# Editing a minibinder against a NOT2/NOT3/NOT5 C-terminal domain

Target, from a eukaryotic NOT2/NOT3/NOT5 C-terminal domain-containing protein: MENAYPTPSYYPEEPQKTYENPEIFKKYDVDTLFFIFYYQQGTYQQYLAARELKRQSWRFHKKYYTWFQRLEEPKQITEEYEQGTYIYFDYEGLWCKRKKTEFKFEYCYLEDADLD

Starting minibinder, 94 residues: SDEELEEFRERLRRIFSRLGPPPPEAERLVRLIVKLYEKIVRLAEKAKDAEDDEFEREEIEVLFEAFAQIFERAGLSREDIDRLIRAFFAAYDQ

Modelled complex:
Amino acid sequence: MENAYPTPSYYPEEPQKTYENPEIFKKYDVDTLFFIFYYQQGTYQQYLAARELKRQSWRFHKKYYTWFQRLEEPKQITEEYEQGTYIYFDYEGLWCKRKKTEFKFEYCYLEDADLD
Amino acid sequence: SDEELEEFRERLRRIFSRLGPPPPEAERLVRLIVKLYEKIVRLAEKAKDAEDDEFEREEIEVLFEAFAQIFERAGLSREDIDRLIRAFFAAYDQ
């Protein structure tokens, strides 16, 4: 019996050779988080990427289907929206962060589900 | 570096033209893959300088999975994707 074999495990336990450790997501560059969010849809990794983006103060806008982050404190805040200068991620065009001034972020479009 | 990037971009354009995606979608995919390439190269350079490069290698693997997903949406087989990834590494090592 011999000899140790280098690969004793059977087949199914590693189909997602993945970064399932939530703590490593805190170390990823935000660009990597966006790649995971948009190109690994329906996976646990997408969920972890979204959670980390929210932890870094990104908020998902359901109408534009992308992430926004306050660049500065909003100039106006009401019960229905906030307005100011934001950074958003341009996933459909240049795949980069872009600035949007005087933007009204309406809370009806805010995705705020707890992802814990 | 800039010359290698442009050569890589042209190689990608030829590949996508053979696969038949619409031109605007093909250009978007080329742009996306070029950005992914640039990120991987930057991480690989960082890993050369690091005492412990395990994180950089993990992030590179994540980016290669995104790479594969982009090509799968364009209609490439896994074998073609693996071939492109190996060519990608060859361009990086030059």

The target site combined a largely helical surface, including I24, K27, D31, T32, F35, I36 and Y39, with loop residues Y28, D29 and Q40 and a stretch from Y91 to C96. All structures and binding effects here were computed, and none were measured. The starting design, which could not be placed reliably on the target, served as the first lead.

## Candidate 1: L76→A

Binder L76 lay in a loop, with no contacts assignable in the uncertain starting pose. The alanine variant ranked higher and became the current lead. A76 made no consistent contact with the target, so contacts did not explain the gain.

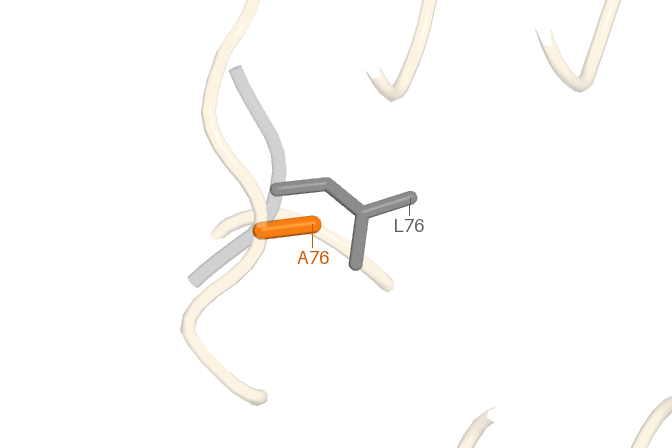
Binder L76→A, with the old side chain gray and the new one orange; target residues, blue in close-ups, are too distant to appear here. Each close-up shows one of several predicted models, with close polar atoms joined by dashes; some don't hold up in repeat predictions, and the text doesn't count them.

## Candidate 2: R73→A

In helix 3, binder R73 hydrogen-bonded to the backbone of target Y38 and rested against target Y39. Predicted affinity fell with alanine, and the edit was dropped. The pose became uncertain, plausibly because a methyl group could replace neither interaction.

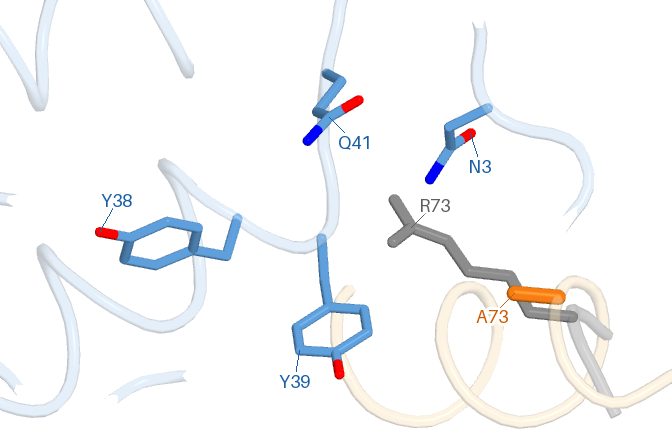
Binder R73→A near target Y38, Y39 and Q41.

## Candidate 3: R31→N + A66→G

Binder R31 in helix 2 hydrogen-bonded to the backbone of target G93, while binder A66 in helix 3 touched target F35. The calculation disfavored the pair, and the lead stood. No reliable pose emerged. Asparagine has less reach than arginine, and glycine removes nonpolar surface and loosens helices, so either edit could have been responsible.

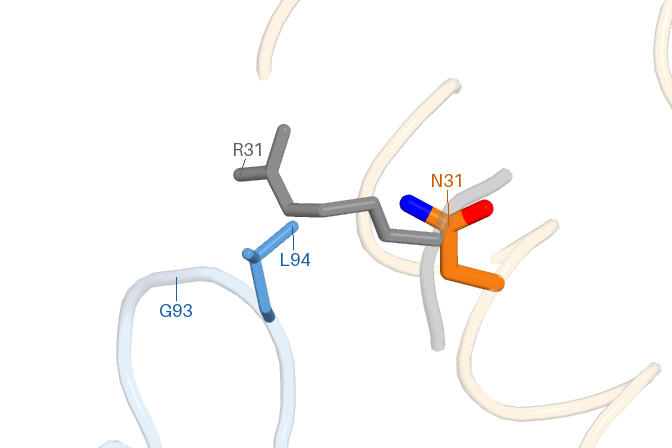
Binder R31→N beside target G93 and L94.

## Candidate 4: E25→Y + F55→G

Binder E25 in helix 2 had no lasting target contact, whereas binder F55 in helix 3 lay against target I24 and K27. This candidate ranked lower and was set aside. Its placement was uncertain. Losing the ring at 55 was a plausible cause, though neither edit was tested alone.

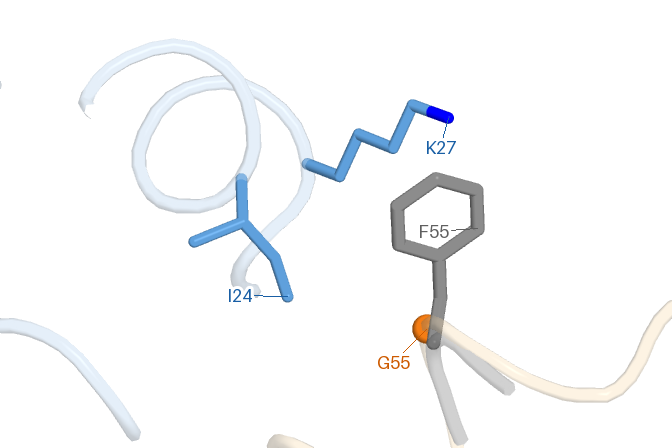
Binder F55→G beside target I24 and K27.

## Candidate 5: A66→I

The methyl group of binder A66 reached only target F35. With isoleucine, the design was predicted to bind more tightly and became the current lead. I66 contacted target F35, I36, Y39 and Q40, apparently filling a mostly nonpolar space that alanine had left open. The binder also shifted: its E58 met target T18, while its K39 and Q69 stopped packing against target D31 and Y39, respectively.

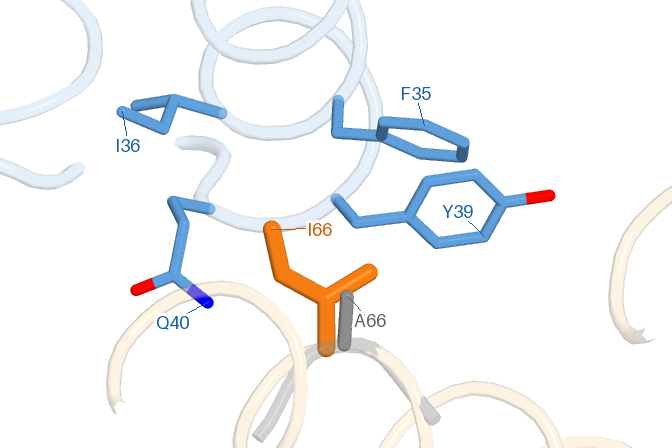
Binder A66→I among target F35, I36, Y39 and Q40.

## Candidate 6: E65→K

Binder E65 in helix 3 only grazed target Y19 and Q40. Reversing its charge left the ranking essentially unchanged, and glutamate was retained. Lysine brushed the same two residues, suggesting that charge mattered little here.

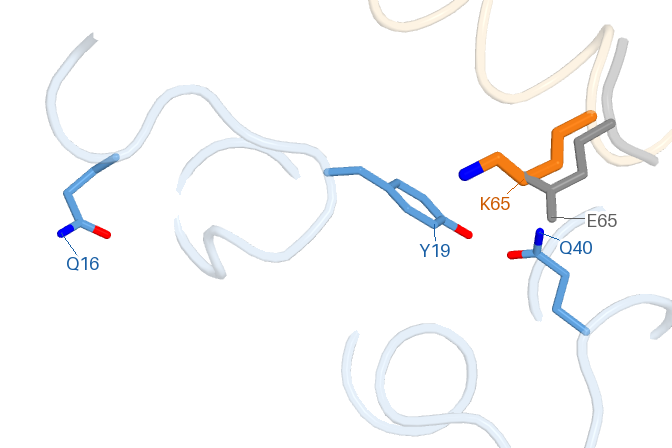
Binder E65→K near target Q16, Y19 and Q40.

## Candidate 7: E59→I

Binder E59 in helix 3 lay against target Y28 and T32 and hydrogen-bonded to the latter. Predicted affinity fell, so the edit was not kept. I59 touched only target Y28. In the shifted pose, binder K39 traded its contact with target D29 for a salt bridge to target D31 and a hydrogen bond to target T32, while binder V62 and I66 lost target I36. The new polar contacts apparently did not make up for the lost packing and the glutamate's hydrogen bond.

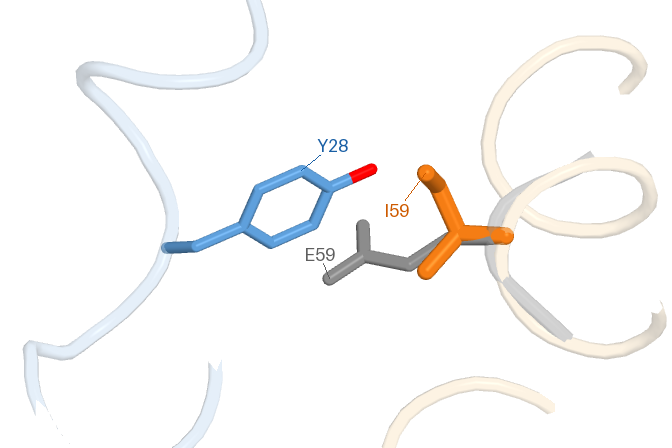
Binder E59→I beside target Y28.

## Candidate 8: L36→E

Binder L36 in helix 2 rested on target F35. The glutamate variant ranked far lower and was discarded. It had no dependable pose, probably because a carboxylate had replaced a nonpolar contact close to the acidic target residues D29 and D31.

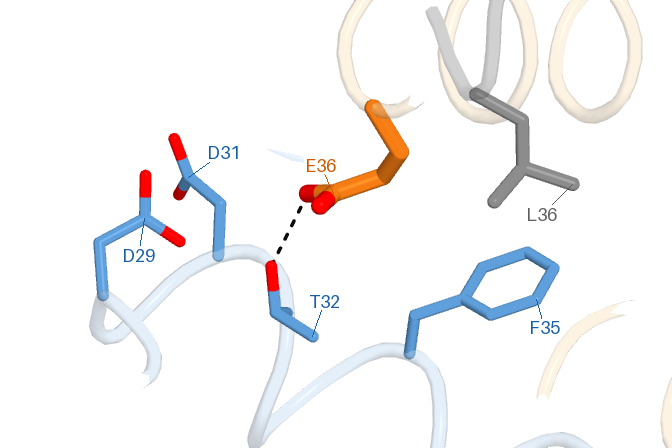
Binder L36→E near target D29, D31, T32 and F35.

## Candidate 9: L32→F

Binder L32 in helix 2 contacted three target aromatics: F35, Y39 and W95. Adding another ring was disfavored by the calculation, and the lead stayed as it was. The pose became uncertain, suggesting that phenylalanine was too bulky or rigid for this space.

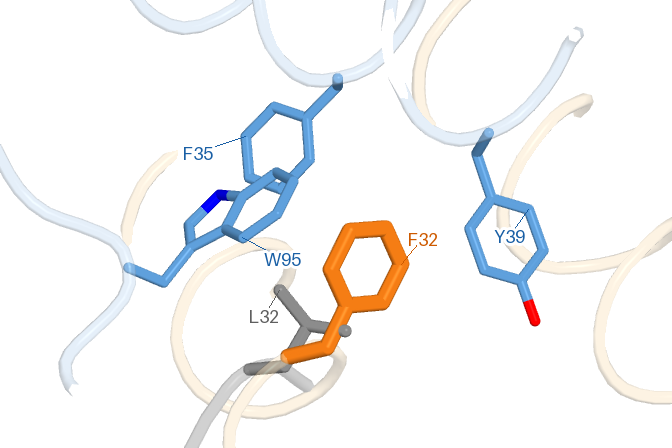
Binder L32→F among target F35, Y39 and W95.

## Candidate 10: I66→P

Binder I66 sat against target F35, I36, Y39 and Q40. Proline was predicted to bind far more weakly and was not adopted. No reliable placement remained. Lacking a backbone amide hydrogen, proline probably distorted helix 3 as well as giving up packing.

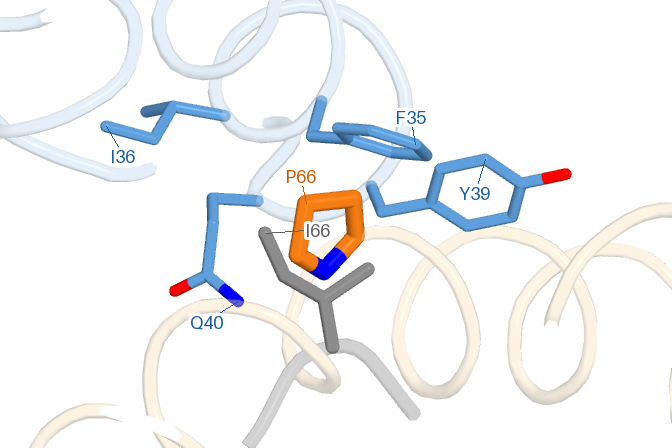
Binder I66→P among target F35, I36, Y39 and Q40.

## Candidate 11: I66→L

This edit replaced binder I66, which touched target F35, I36, Y39 and Q40, with its isomer. Predicted affinity fell sharply, and isoleucine stayed. The leucine variant could not be placed with confidence. Since the two residues match in size but branch at different carbons, shape seemed to matter beyond hydrophobicity.

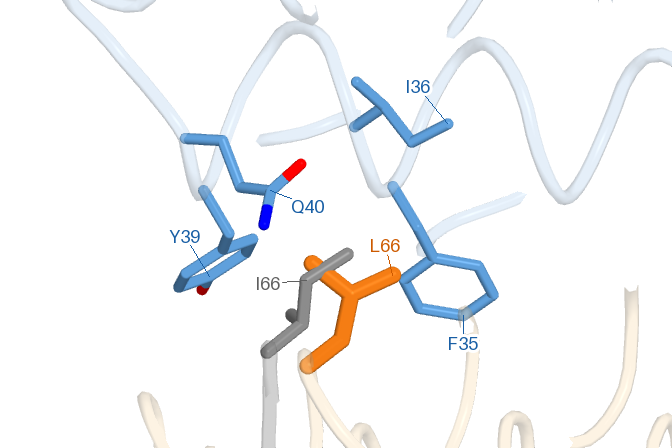
Binder I66→L among target F35, I36, Y39 and Q40.

## Candidate 12: F89→L

Binder F89 in helix 4 had no persistent target contact. Leucine ranked about level with the current lead and was not carried forward. It also made no regular contact, consistent with a position outside the interface.

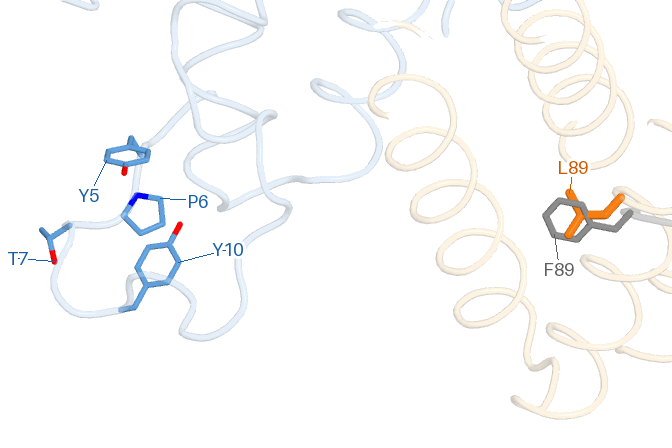
Binder F89→L with target Y5, P6, T7 and Y10.

## Candidate 13: Q69→E

Binder Q69 in helix 3 hydrogen-bonded to target Q40. The calculation favored glutamate, making this the current lead. E69 lost that bond and only skimmed target Y39, so its contacts did not account for the improvement.

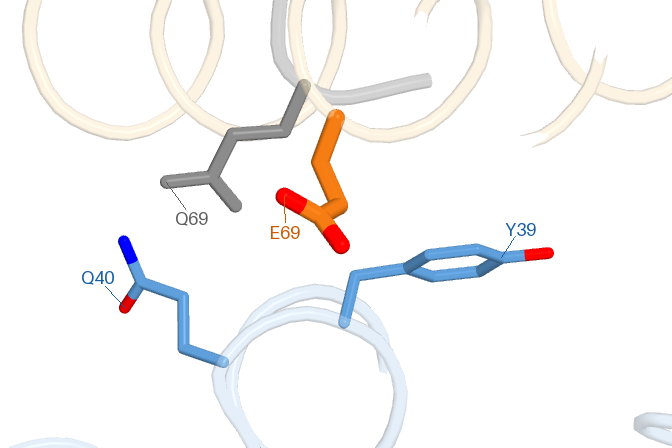
Binder Q69→E near target Y39 and Q40.

## Candidate 14: E58→D

Binder E58 in helix 3 touched and hydrogen-bonded to target T18. Predicted affinity hardly moved, and the lead kept glutamate. The shorter D58 instead contacted target I24 and hydrogen-bonded to target Y28, apparently an even exchange.

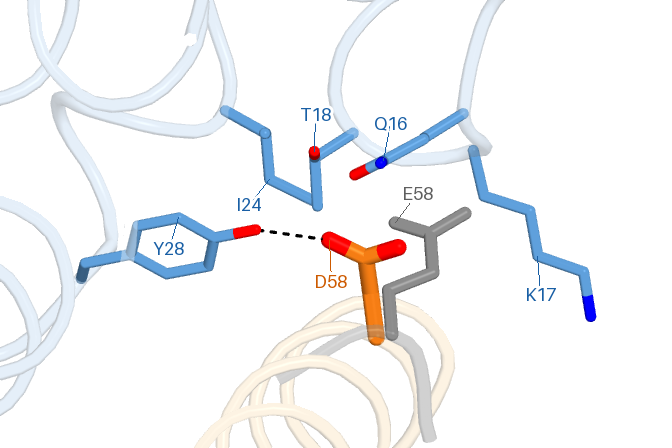
Binder E58→D near target T18, I24 and Y28.

## Candidate 15: L32→V + F55→H

Binder L32 touched target F35, Y39 and W95, and binder F55 touched target I24 and K27. Together the edits ranked higher, and both entered the current lead. V32 kept target Y39 and W95 but lost F35, while H55 kept both of phenylalanine's partners. As the pose shifted, binder R28 reached target E92 and binder R73 stopped packing on target Y39. A smaller side chain at 32 may have eased the fit while histidine preserved a ring at 55, but their contributions were not separated.

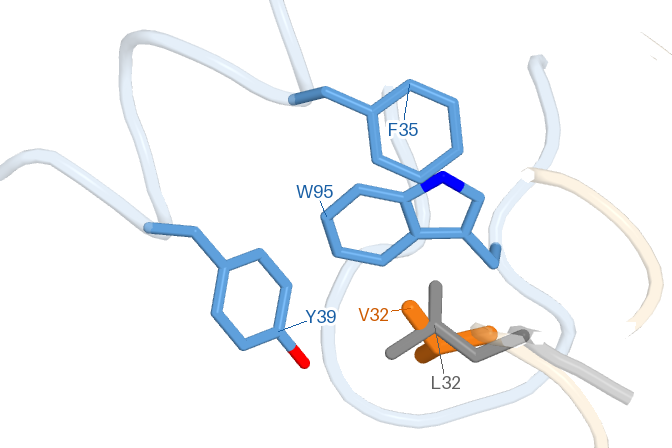
Binder L32→V near target F35, Y39 and W95.

## Candidate 16: S1→G + R31→I

Binder S1, at the chain's start, made no sustained target contact, and binder R31 hydrogen-bonded to the backbone of target G93. Predicted affinity rose, and this candidate became the current lead. The pose moved, with I31 now against target L94 and G1 still making no regular contact. The new nonpolar pairing was a plausible explanation, although neither edit was tried alone.

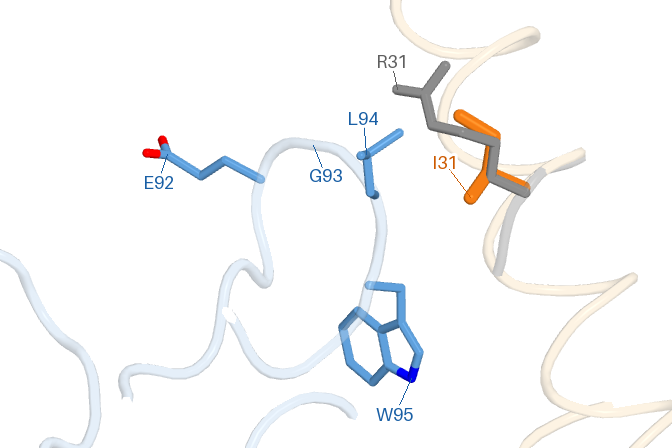
Binder R31→I beside target E92, G93, L94 and W95.

## Candidate 17: R28→H

Binder R28 in helix 2 lay against target E92. Histidine was predicted to bind more weakly, so arginine remained. H28 hydrogen-bonded to the backbone of target E92. In the altered pose, binder L63 met target T32, and binder E59 moved away from the like charge of target D29. These apparent benefits may have been outweighed by losing a long, positive side chain beside an acidic residue.

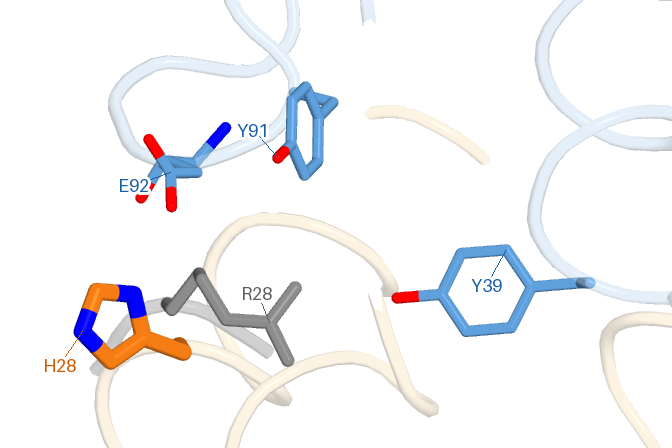
Binder R28→H near target Y39, Y91 and E92.

## Candidate 18: R28→H + V62→M

Binder R28 contacted target E92, and binder V62 in helix 3 contacted target I36. The combination ranked lower and was not kept. H28 touched target E92 and hydrogen-bonded to the backbone of target Y91, while M62 reached target I36 and Q45. A shift also brought binder L12 against target Y47 and binder L63 against target T32. The added contacts seemingly failed to offset R28→H, which had been disfavored alone.

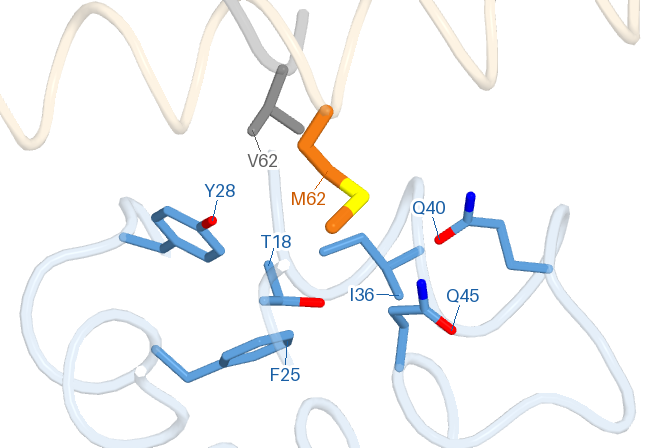
Binder V62→M near target Y28, I36, Q40 and Q45.

## Candidate 19: R11→A + V62→M

Binder R11 in helix 1 had no stable target contact, while binder V62 rested on target I36. The calculation showed no clear preference, and the lead was unchanged. A11 made no regular contact, M62 kept target I36, and a shift brought binder L63 against target T32. Methionine seemed tolerated, though opposing effects of the two edits could not be excluded.

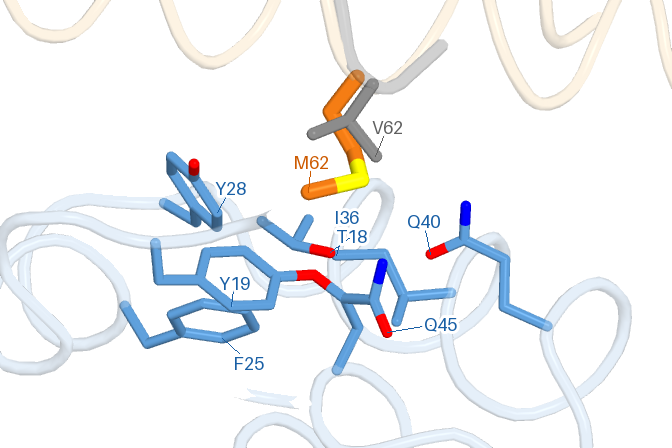
Binder V62→M near target Y19, Y28, I36 and Q40.

## The final design

Candidate 16 was the best overall, carrying S1→G + R31→I + L32→V + F55→H + A66→I + Q69→E + L76→A. It ranked far higher than the start and had a confidently predicted interface.

Final sequence: GDEELEEFRERLRRIFSRLGPPPPEAERLVIVIVKLYEKIVRLAEKAKDAEDDEHEREEIEVLFEIFAEIFERAGASREDIDRLIRAFFAAYDQ

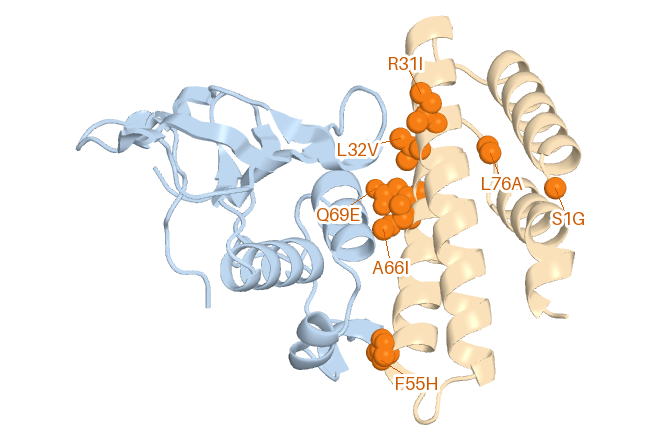
The whole final complex, with the target pale blue, the binder pale orange and side chains that differ from the start as orange spheres.

## What this target wants from a binder

The predictions favored nonpolar side chains from binder helices 2 and 3 covering target F35, I36 and Y39. Binder position 66 was especially selective: isoleucine ranked above alanine, and far above leucine or proline. Binder L36 and L63 also met target F35, binder V62 met target I36, and binder I70 met target Y39.

Toward target L94 and W95, the favored design used compact aliphatic residues, I31 and V32, with binder K35 also against target W95. A ring at binder position 55 covered target I24 and K27. The residues at 31, 32 and 55 entered through paired edits, so their individual value remained uncertain.

At the polar edges, the predictions favored binder R28 beside target E92 and binder E59 hydrogen-bonded to target T32, despite the nearby negative charge of target D29. Binder K39 formed modelled salt bridges with target D29 and D31. Glutamate was preferred to glutamine at binder 69 and alanine to leucine at 76, for unclear reasons, while 58, 65 and 89 tolerated the substitutions tried.

The calculations argued against an acid at binder 36, phenylalanine at 32, histidine at 28, isoleucine at 59 and alanine at 73. Glycine at 55 or 66 was also suspect, though tested only alongside other edits.